User: The target is a LysR family transcriptional regulator from Gammaproteobacteria, possibly just one domain of it. I also have a 76-residue minibinder to start from.
Target sequence: MKLNELLAFVTVVETGNITLAAERLNRVQSSISHRIRSLESSLDATLLDRKNDGCIPTEQGKILYEYALKMLNLADDCKHNITFQKDAD
Starting binder sequence: SSSSSLFSALFSAAKRAARAASSLKKDDDDEKKTKKILEERMEVLALMALLDDESGNPELDEAMSSAVKALIKLAA

This is the structural model for those sequences.
Amino acid sequence: MKLNELLAFVTVVETGNITLAAERLNRVQSSISHRIRSLESSLDATLLDRKNDGCIPTEQGKILYEYALKMLNLADDCKHNITFQKDAD
Amino acid sequence: SSSSSLFSALFSAAKRAARAASSLKKDDDDEKKTKKILEERMEVLALMALLDDESGNPELDEAMSSAVKALIKLAA
């Protein structure tokens, strides 16, 4: 699995639907759906329940959401420190 | 050059943590230790994925998937 797939998943959970997640990430809706499918395949899990009004995380999705936030926050902290050290090479 | 050395060190540490988790199989205390080791491995692997996100490392991707799968099963 990749970090950009985790970001897509977290954004869908937070916005409640794939359309809003796609807008937030400056991606097309099909790209977000593809990232979610790839993530579910890698984990051999169903992470989202589709309902009439949007997307709700499954029980496995709720567990993943907690770990995904930790991983994404850690990656953001690391990225912030790296960008302050301008890479001249 | 520094990034390559850090990547190798982090990847080696994640492999060692996974090996330690495999050797722990006992009661509830061992399960808590296994969860902690997997969480630390997950964090190290996420940092390595950030550093390698443009190249796409399939071994790193598989290692992250394995750690997260195990954590989901333990929490279920």
């Amino acid at each position: 699995m990749k970090l950009n797939e985790l970001l897509a998943f977290v954004t869908v959970v937070e916005t409640g639907n794939i359309t809003l997640a796609a807008e937030r990430l400056n991606r097309v809706q099909s790209s977000i759906s593809h990232r979610i499918r790839s993530l579910e395949s890698s984990l051999d899990a169903t992470l989202l329940d589709r309902k009439n009004d949007g997307c709700i995380p499954t029980e496995q999705g709720k567990i993943l959401y907690e770990y995904a936030l930790k991983m994404l926050n850690l990656a953001d902290d690391c990225k912030h420190n790296i960008t302050f050290q301008k890479d001249a090479d | 050059s520094s990034s390559s050395s850090l990547f190798s060190a982090l990847f080696s540490a994640a492999k060692r943590a996974a090996r330690a988790a495999s050797s722990l199989k006992k009661d509830d205390d061992d399960e808590k230790k296994t969860k902690k080791i997997l969480e630390e491995r997950m964090e190290v692997l996420a940092l390595m994925a950030l550093l390698d996100d443009e190249s796409g490392n399939p071994e790193l991707d598989e290692a992250m998937s394995s750690a997260v799968k195990a954590l989901i099963k333990l929490a279920a």
The structures and binding effects we discuss are all computed; none has been measured in a laboratory. How would E39→I change the binder's engagement with the target?

Model: E39 is on the binder's helix 2, where it hydrogen-bonds to the target's Y67 and packs against it. The prediction is that I39 leaves engagement unchanged, so the running best keeps E39. I39 still packs on Y67 but can't make the hydrogen bond. Greasy contact with the aromatic ring may make up for that loss.

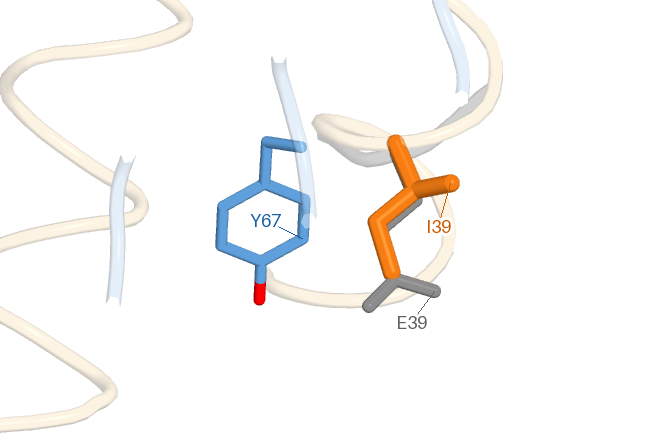
Close-up of E39→I beside the target's Y67, with the old side chain in gray, the new one in orange and the target in blue. Each close-up shows one of several predicted models, with close polar atoms joined by dashes; a bond that most other predictions lack is treated as absent in the text.

User: I only have budget for variants that improve binding. Does S65→H qualify?

Model: S65, on helix 3, hydrogen-bonds through its side chain to the backbone of the target's M1 and packs on the target's S42. The edit doesn't qualify: predicted binding goes down, and S65 stays. The model can't place H65 reliably, so its contacts are unknown. Histidine is much larger than serine, and this small polar spot may not accommodate it.

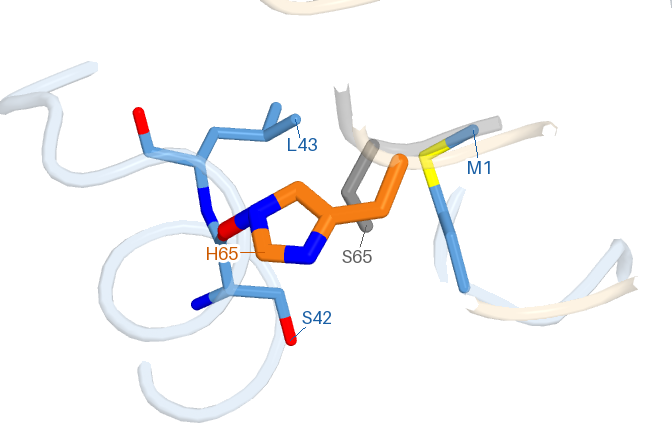
Close-up of S65→H, with the target's M1, S42 and L43.

User: Does the L47→S mutant lose or gain affinity relative to the running best?

Model: L47, on helix 2, packs on the target's L74 and C78. Neither gain nor loss is predicted, and the running best keeps L47. S47 makes only slight contact with those two residues, while D61 elsewhere on the binder now packs on the target's M1. Losing that much greasy contact would normally be expected to cost something, and the contacts don't fully explain why it doesn't here.

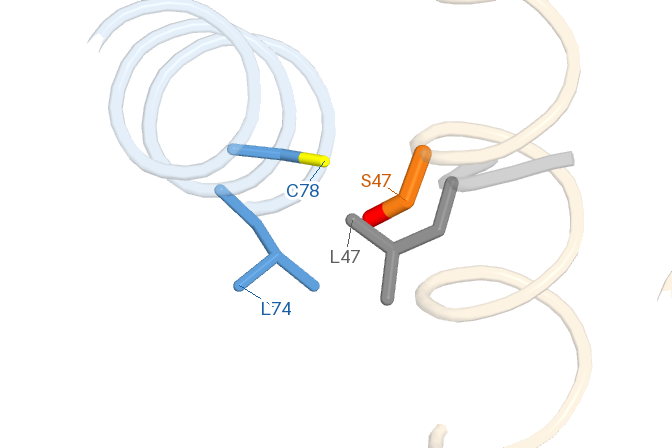
Close-up of L47→S, with the target's L74 and C78.

User: How would M42→W change engagement?

Model: M42 is on helix 2 and packs on the target's Y67 and M71. Predicted engagement stays level, so M42 remains. W42 shifts the contacts, packing on the target's K70, M71 and L74 and leaving Y67. The binder's A46 picks up L74 while its L47 lets go of it. The likely reading is a trade of one nonpolar surface for another, with no net benefit.

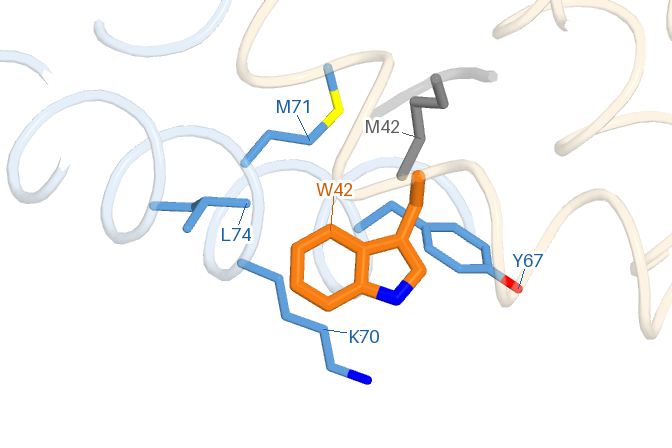
Close-up of M42→W, with the target's Y67, K70, M71 and L74.

User: Would L50→I be worth the budget, if I pay only for improvements?

Model: L50 sits on helix 2 and packs on the target's A75, C78 and K79. I50 isn't worth it: binding is predicted to be flat, and L50 stays. The new side chain holds A75 and C78 but drops K79. Isoleucine is as greasy as leucine and the same size, which may be why little changes.

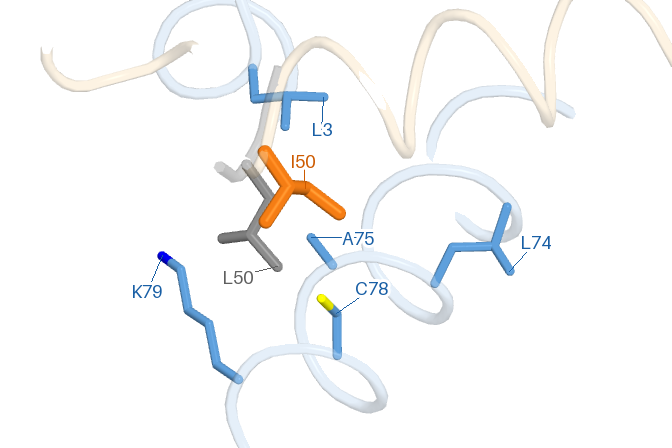
Close-up of L50→I, with the target's L3, L74, A75, C78 and K79.

User: And L50→V at the same position: is affinity lost or gained?

Model: The residue being replaced is the same L50, touching the target's A75, C78 and K79. This mutant is predicted to gain affinity, so V50 enters the running best. V50 keeps all three contacts, and the neighboring L51 now packs on the target's I82. A smaller nonpolar side chain may simply fit better here, though the contacts alone don't show why valine does better than isoleucine.

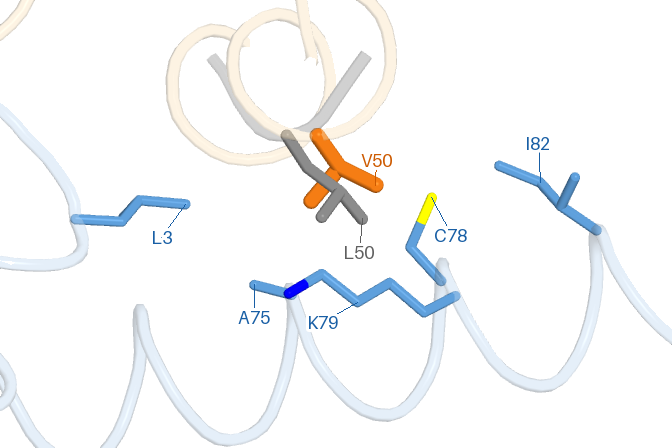
Close-up of L50→V, with the target's L3, A75, C78, K79 and I82.

User: Starting from V50, how would E39→R together with S65→H change engagement?

Model: E39 bonds to and packs on the target's Y67; S65 bonds to the backbone of M1 and packs on S42. Together the edits are predicted to weaken engagement severely, and neither is kept. The model gives no trustworthy position for R39 or H65. H65 was already unfavorable by itself in the earlier background, but how much R39 adds can't be separated out.

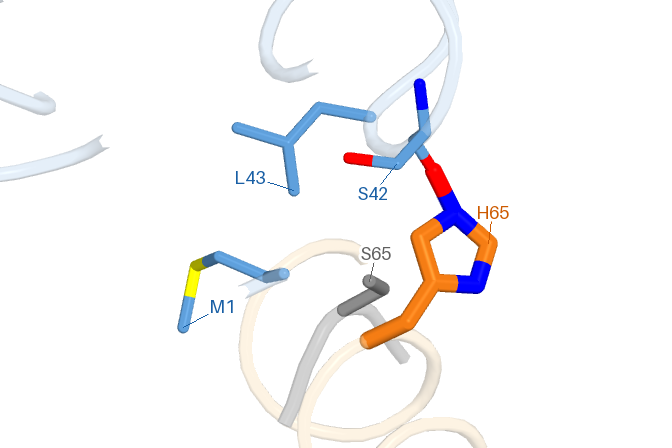
Close-up of S65→H from the double mutant, with the target's M1, S42 and L43.

User: Does I72→H qualify as an improvement?

Model: I72 is on helix 3 and, in the running best, packs on the target's Q60. H72 doesn't qualify; predicted binding falls sharply, and I72 stays. The new side chain has no dependable modelled position. Histidine is more polar than isoleucine, which probably suits this spot poorly, since the target's nonpolar I63 and L64 are close by.

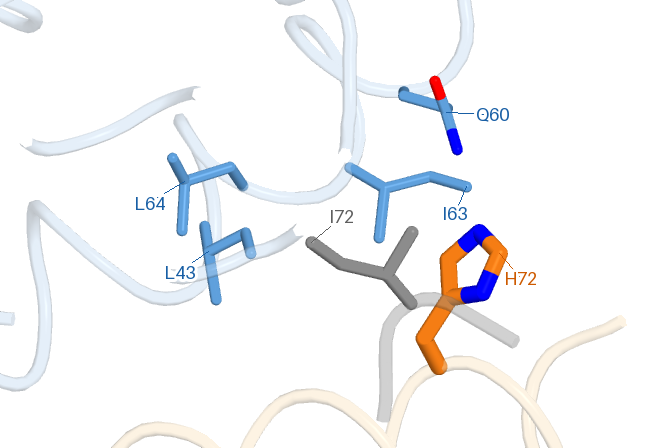
Close-up of I72→H, with the target's L43, Q60, I63 and L64.

User: What about D61→Y plus I72→S: does the pair lose or gain affinity?

Model: D61, on helix 3, makes a backbone-to-backbone hydrogen bond with the target's M1 and a salt bridge with its K2. I72 packs on Q60. The pair is predicted to lose a great deal of affinity, and both original residues stay. Neither Y61 nor S72 is placed with confidence. Tyrosine has no negative charge to pair with K2, and serine is small and polar where isoleucine was greasy; either could contribute, and the pair doesn't say which matters more.

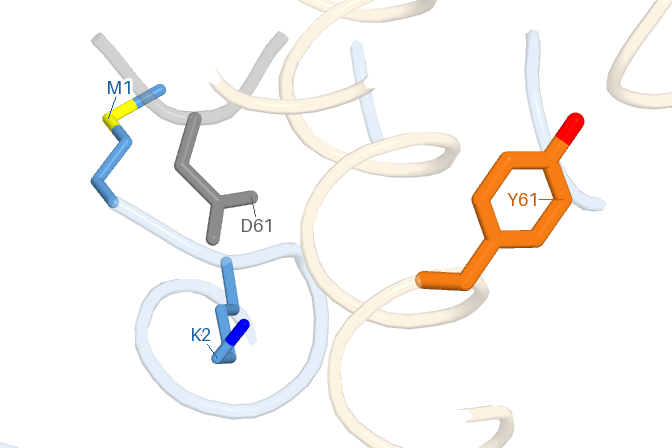
Close-up of D61→Y, the variant laid onto the earlier design's pose, with the target's M1 and K2.

User: How would A46→V with A75→N change engagement?

Model: A46, on helix 2, packs on the target's M71. A75, on helix 3, packs on I63. Engagement is predicted to strengthen, and both edits join the running best. V46 now reaches M71, L74 and A75 of the target; N75 keeps I63 and adds a hydrogen bond to Y67. The binder's I72 gains L64, while its A49 loses L3. More nonpolar surface and a new polar contact both look helpful, but the credit can't be divided between them.

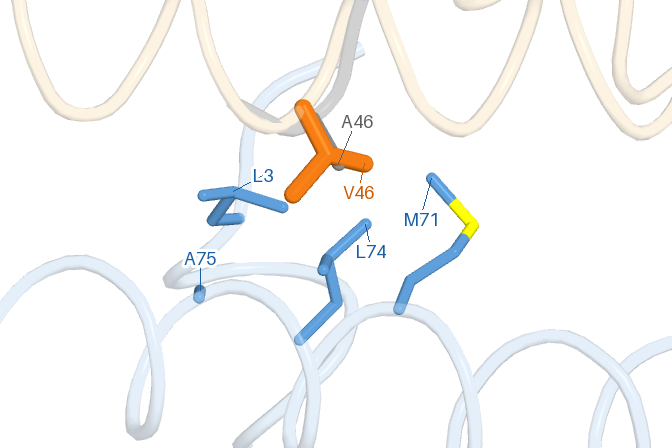
Close-up of A46→V, with the target's L3, M71, L74 and A75.

User: Next is A76→Q, at the very end of the chain. Does it earn its place in the budget?

Model: A76 is in a loop and only grazes the target's I63. The edit qualifies: predicted binding goes up, and Q76 is carried forward. The new contacts are still marginal, with Q76 just reaching Q60 and I63. Glutamine is longer and more polar, but contacts this slight don't really explain the gain.

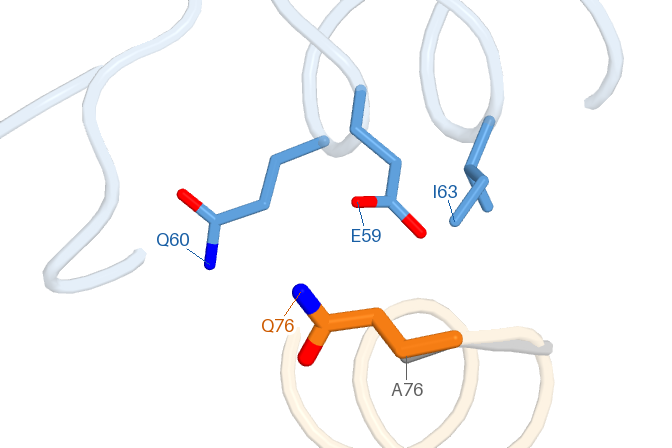
Close-up of A76→Q, with the target's E59, Q60 and I63.

User: Is affinity lost or gained with S55→G?

Model: S55 lies in a loop and has no steady contact with the target. The prediction shows neither, so S55 stays. G55 does form a hydrogen bond to the target's K2 through its own backbone. That extra bond doesn't translate into a predicted benefit, and the contacts don't say why.

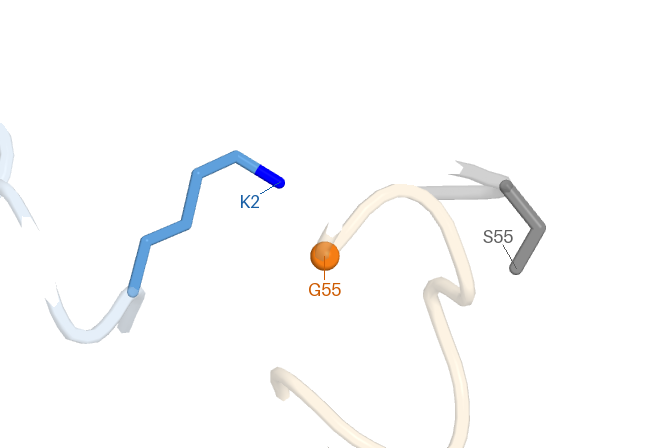
Close-up of S55→G, the old binder laid onto the new pose, with the target's K2.

User: How would S23→K change engagement?

Model: S23 is on helix 1, with no steady contact to the target. Engagement is predicted to hold steady, and S23 is retained. K23 doesn't find a lasting contact either, so adding a positive charge this far from the interface probably has little to act on.

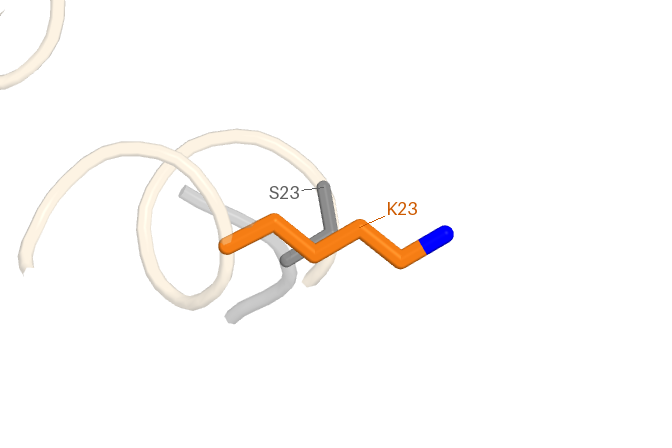
Close-up of S23→K, the old binder laid onto the new pose, with no target residue near enough to draw.

User: Does the double mutant E39→P, L71→H qualify?

Model: E39, on helix 2, bonds to and packs on the target's Y67; L71, on helix 3, packs on the same tyrosine. The pair doesn't qualify, because binding is predicted to go down, and both originals stay. P39 and H71 still pack on Y67, and the binder's I37 and L38 gain contacts with K70, L38 also with Y67. Against that, I72 loses I63 and L64, and N75 loses its hydrogen bond to Y67. Those losses may outweigh the gains, though the two edits can't be judged separately.

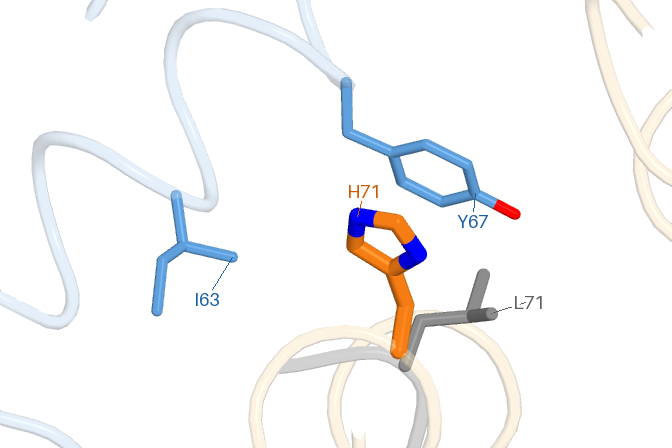
Close-up of L71→H from the double mutant, with the target's I63 and Y67.

User: N75 came in with V46. Taken alone, does N75→F lose or gain affinity?

Model: N75 packs on the target's I63 and hydrogen-bonds to Y67. The mutant is predicted to lose affinity heavily, so N75 stays. F75 packs on both I63 and Y67 but gives up the hydrogen bond, and I72 loses L64. Phenylalanine's bulk may be the trouble, as the residues favored here so far are small.

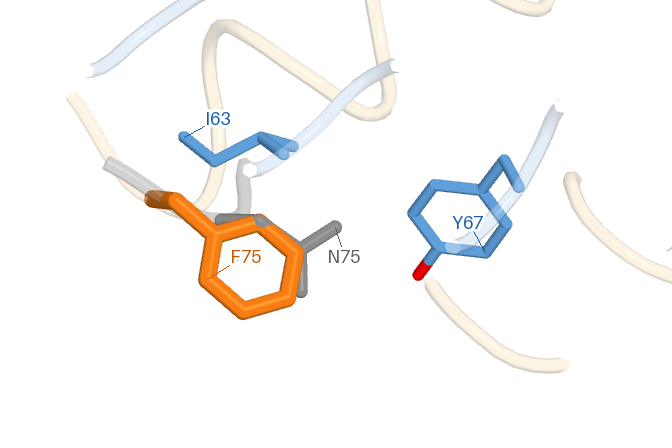
Close-up of N75→F, with the target's I63 and Y67.

User: How would E39→L and A49→Q together change engagement?

Model: E39 bonds to and packs on the target's Y67, and A49, on helix 2, packs on its L3. The pair is predicted to weaken engagement, and neither edit is kept. L39 still packs on Y67. Q49 packs on L3 and its side chain hydrogen-bonds to the backbone of M1 and L3. Other binder residues gain contacts too: V46 with L3, M64 with M71, N75 with Y67. The contact picture looks richer, so it doesn't explain the drop.

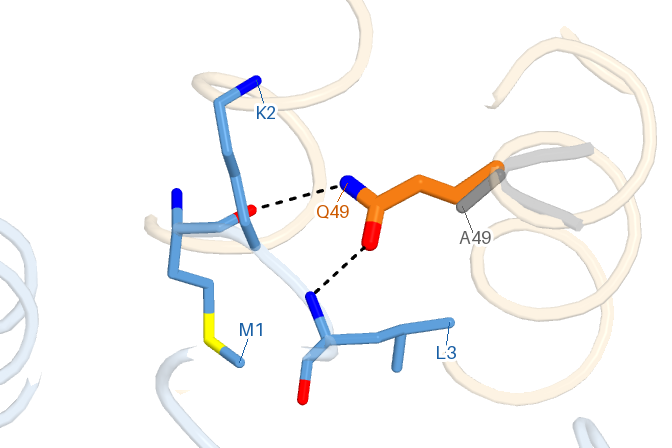
Close-up of A49→Q from the double mutant, with the target's M1, K2 and L3.

User: Does L71→V, on its own, improve binding enough to pay for?

Model: L71 packs on the target's Y67. V71 isn't worth paying for: predicted binding declines, and L71 stays. V71 still packs on Y67, while L51 gains I82 and N75 gains packing on Y67. Valine is smaller, so it may cover the tyrosine less well than leucine.

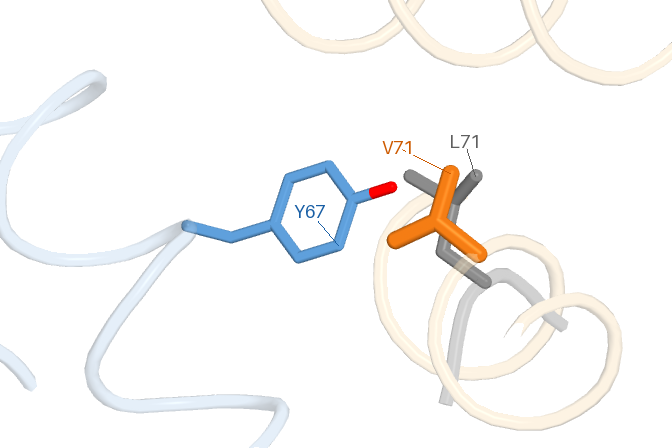
Close-up of L71→V, with the target's Y67.

User: Where does that leave the running best?

Model: It is the starting binder with four edits: L50→V, A46→V, A75→N and A76→Q. It is predicted to bind far better than the start, and its modelled interface is confident.
Final binder sequence: SSSSSLFSALFSAAKRAARAASSLKKDDDDEKKTKKILEERMEVLVLMAVLDDESGNPELDEAMSSAVKALIKLNQ

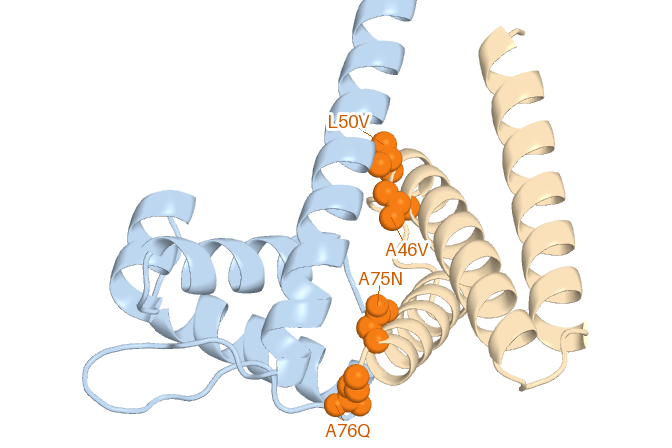
The whole final complex, with the target in pale blue, the binder in pale orange and the side chains that differ from the start as orange spheres.

User: So what does this target want from a binder?

Model: The predictions favor two helices doing different jobs.

On helix 2, nonpolar side chains face the target's M71, L74, A75 and C78. Valine is favored at 50 over leucine, with isoleucine no better than leucine. Valine at 46 arrived in a winning pair, so its own share is uncertain. Positions 42 and 47 look tolerant, since M42→W and L47→S both came out flat. At 39, the hydrogen bond to Y67 seems dispensable, as isoleucine did as well as glutamate; arginine, proline and leucine appeared only in losing pairs.

Helix 3 looks less forgiving. Keep a small hydroxyl side chain at 65, near the backbone of M1, and a greasy one at 72, near Q60, I63 and L64. Keep leucine at 71 against Y67, because even valine is predicted to cost affinity. At 75, asparagine is strongly favored over phenylalanine, though its advantage over alanine was never tested alone. Aspartate at 61 pairs sensibly with K2, but its replacement was tried only alongside a change at 72.

Avoid histidine at 65 or 72 and a bulky aromatic at 75. Don't count contacts as a guarantee either: S55→G added a hydrogen bond with no predicted gain, and Q76 improved the prediction while hardly touching the target.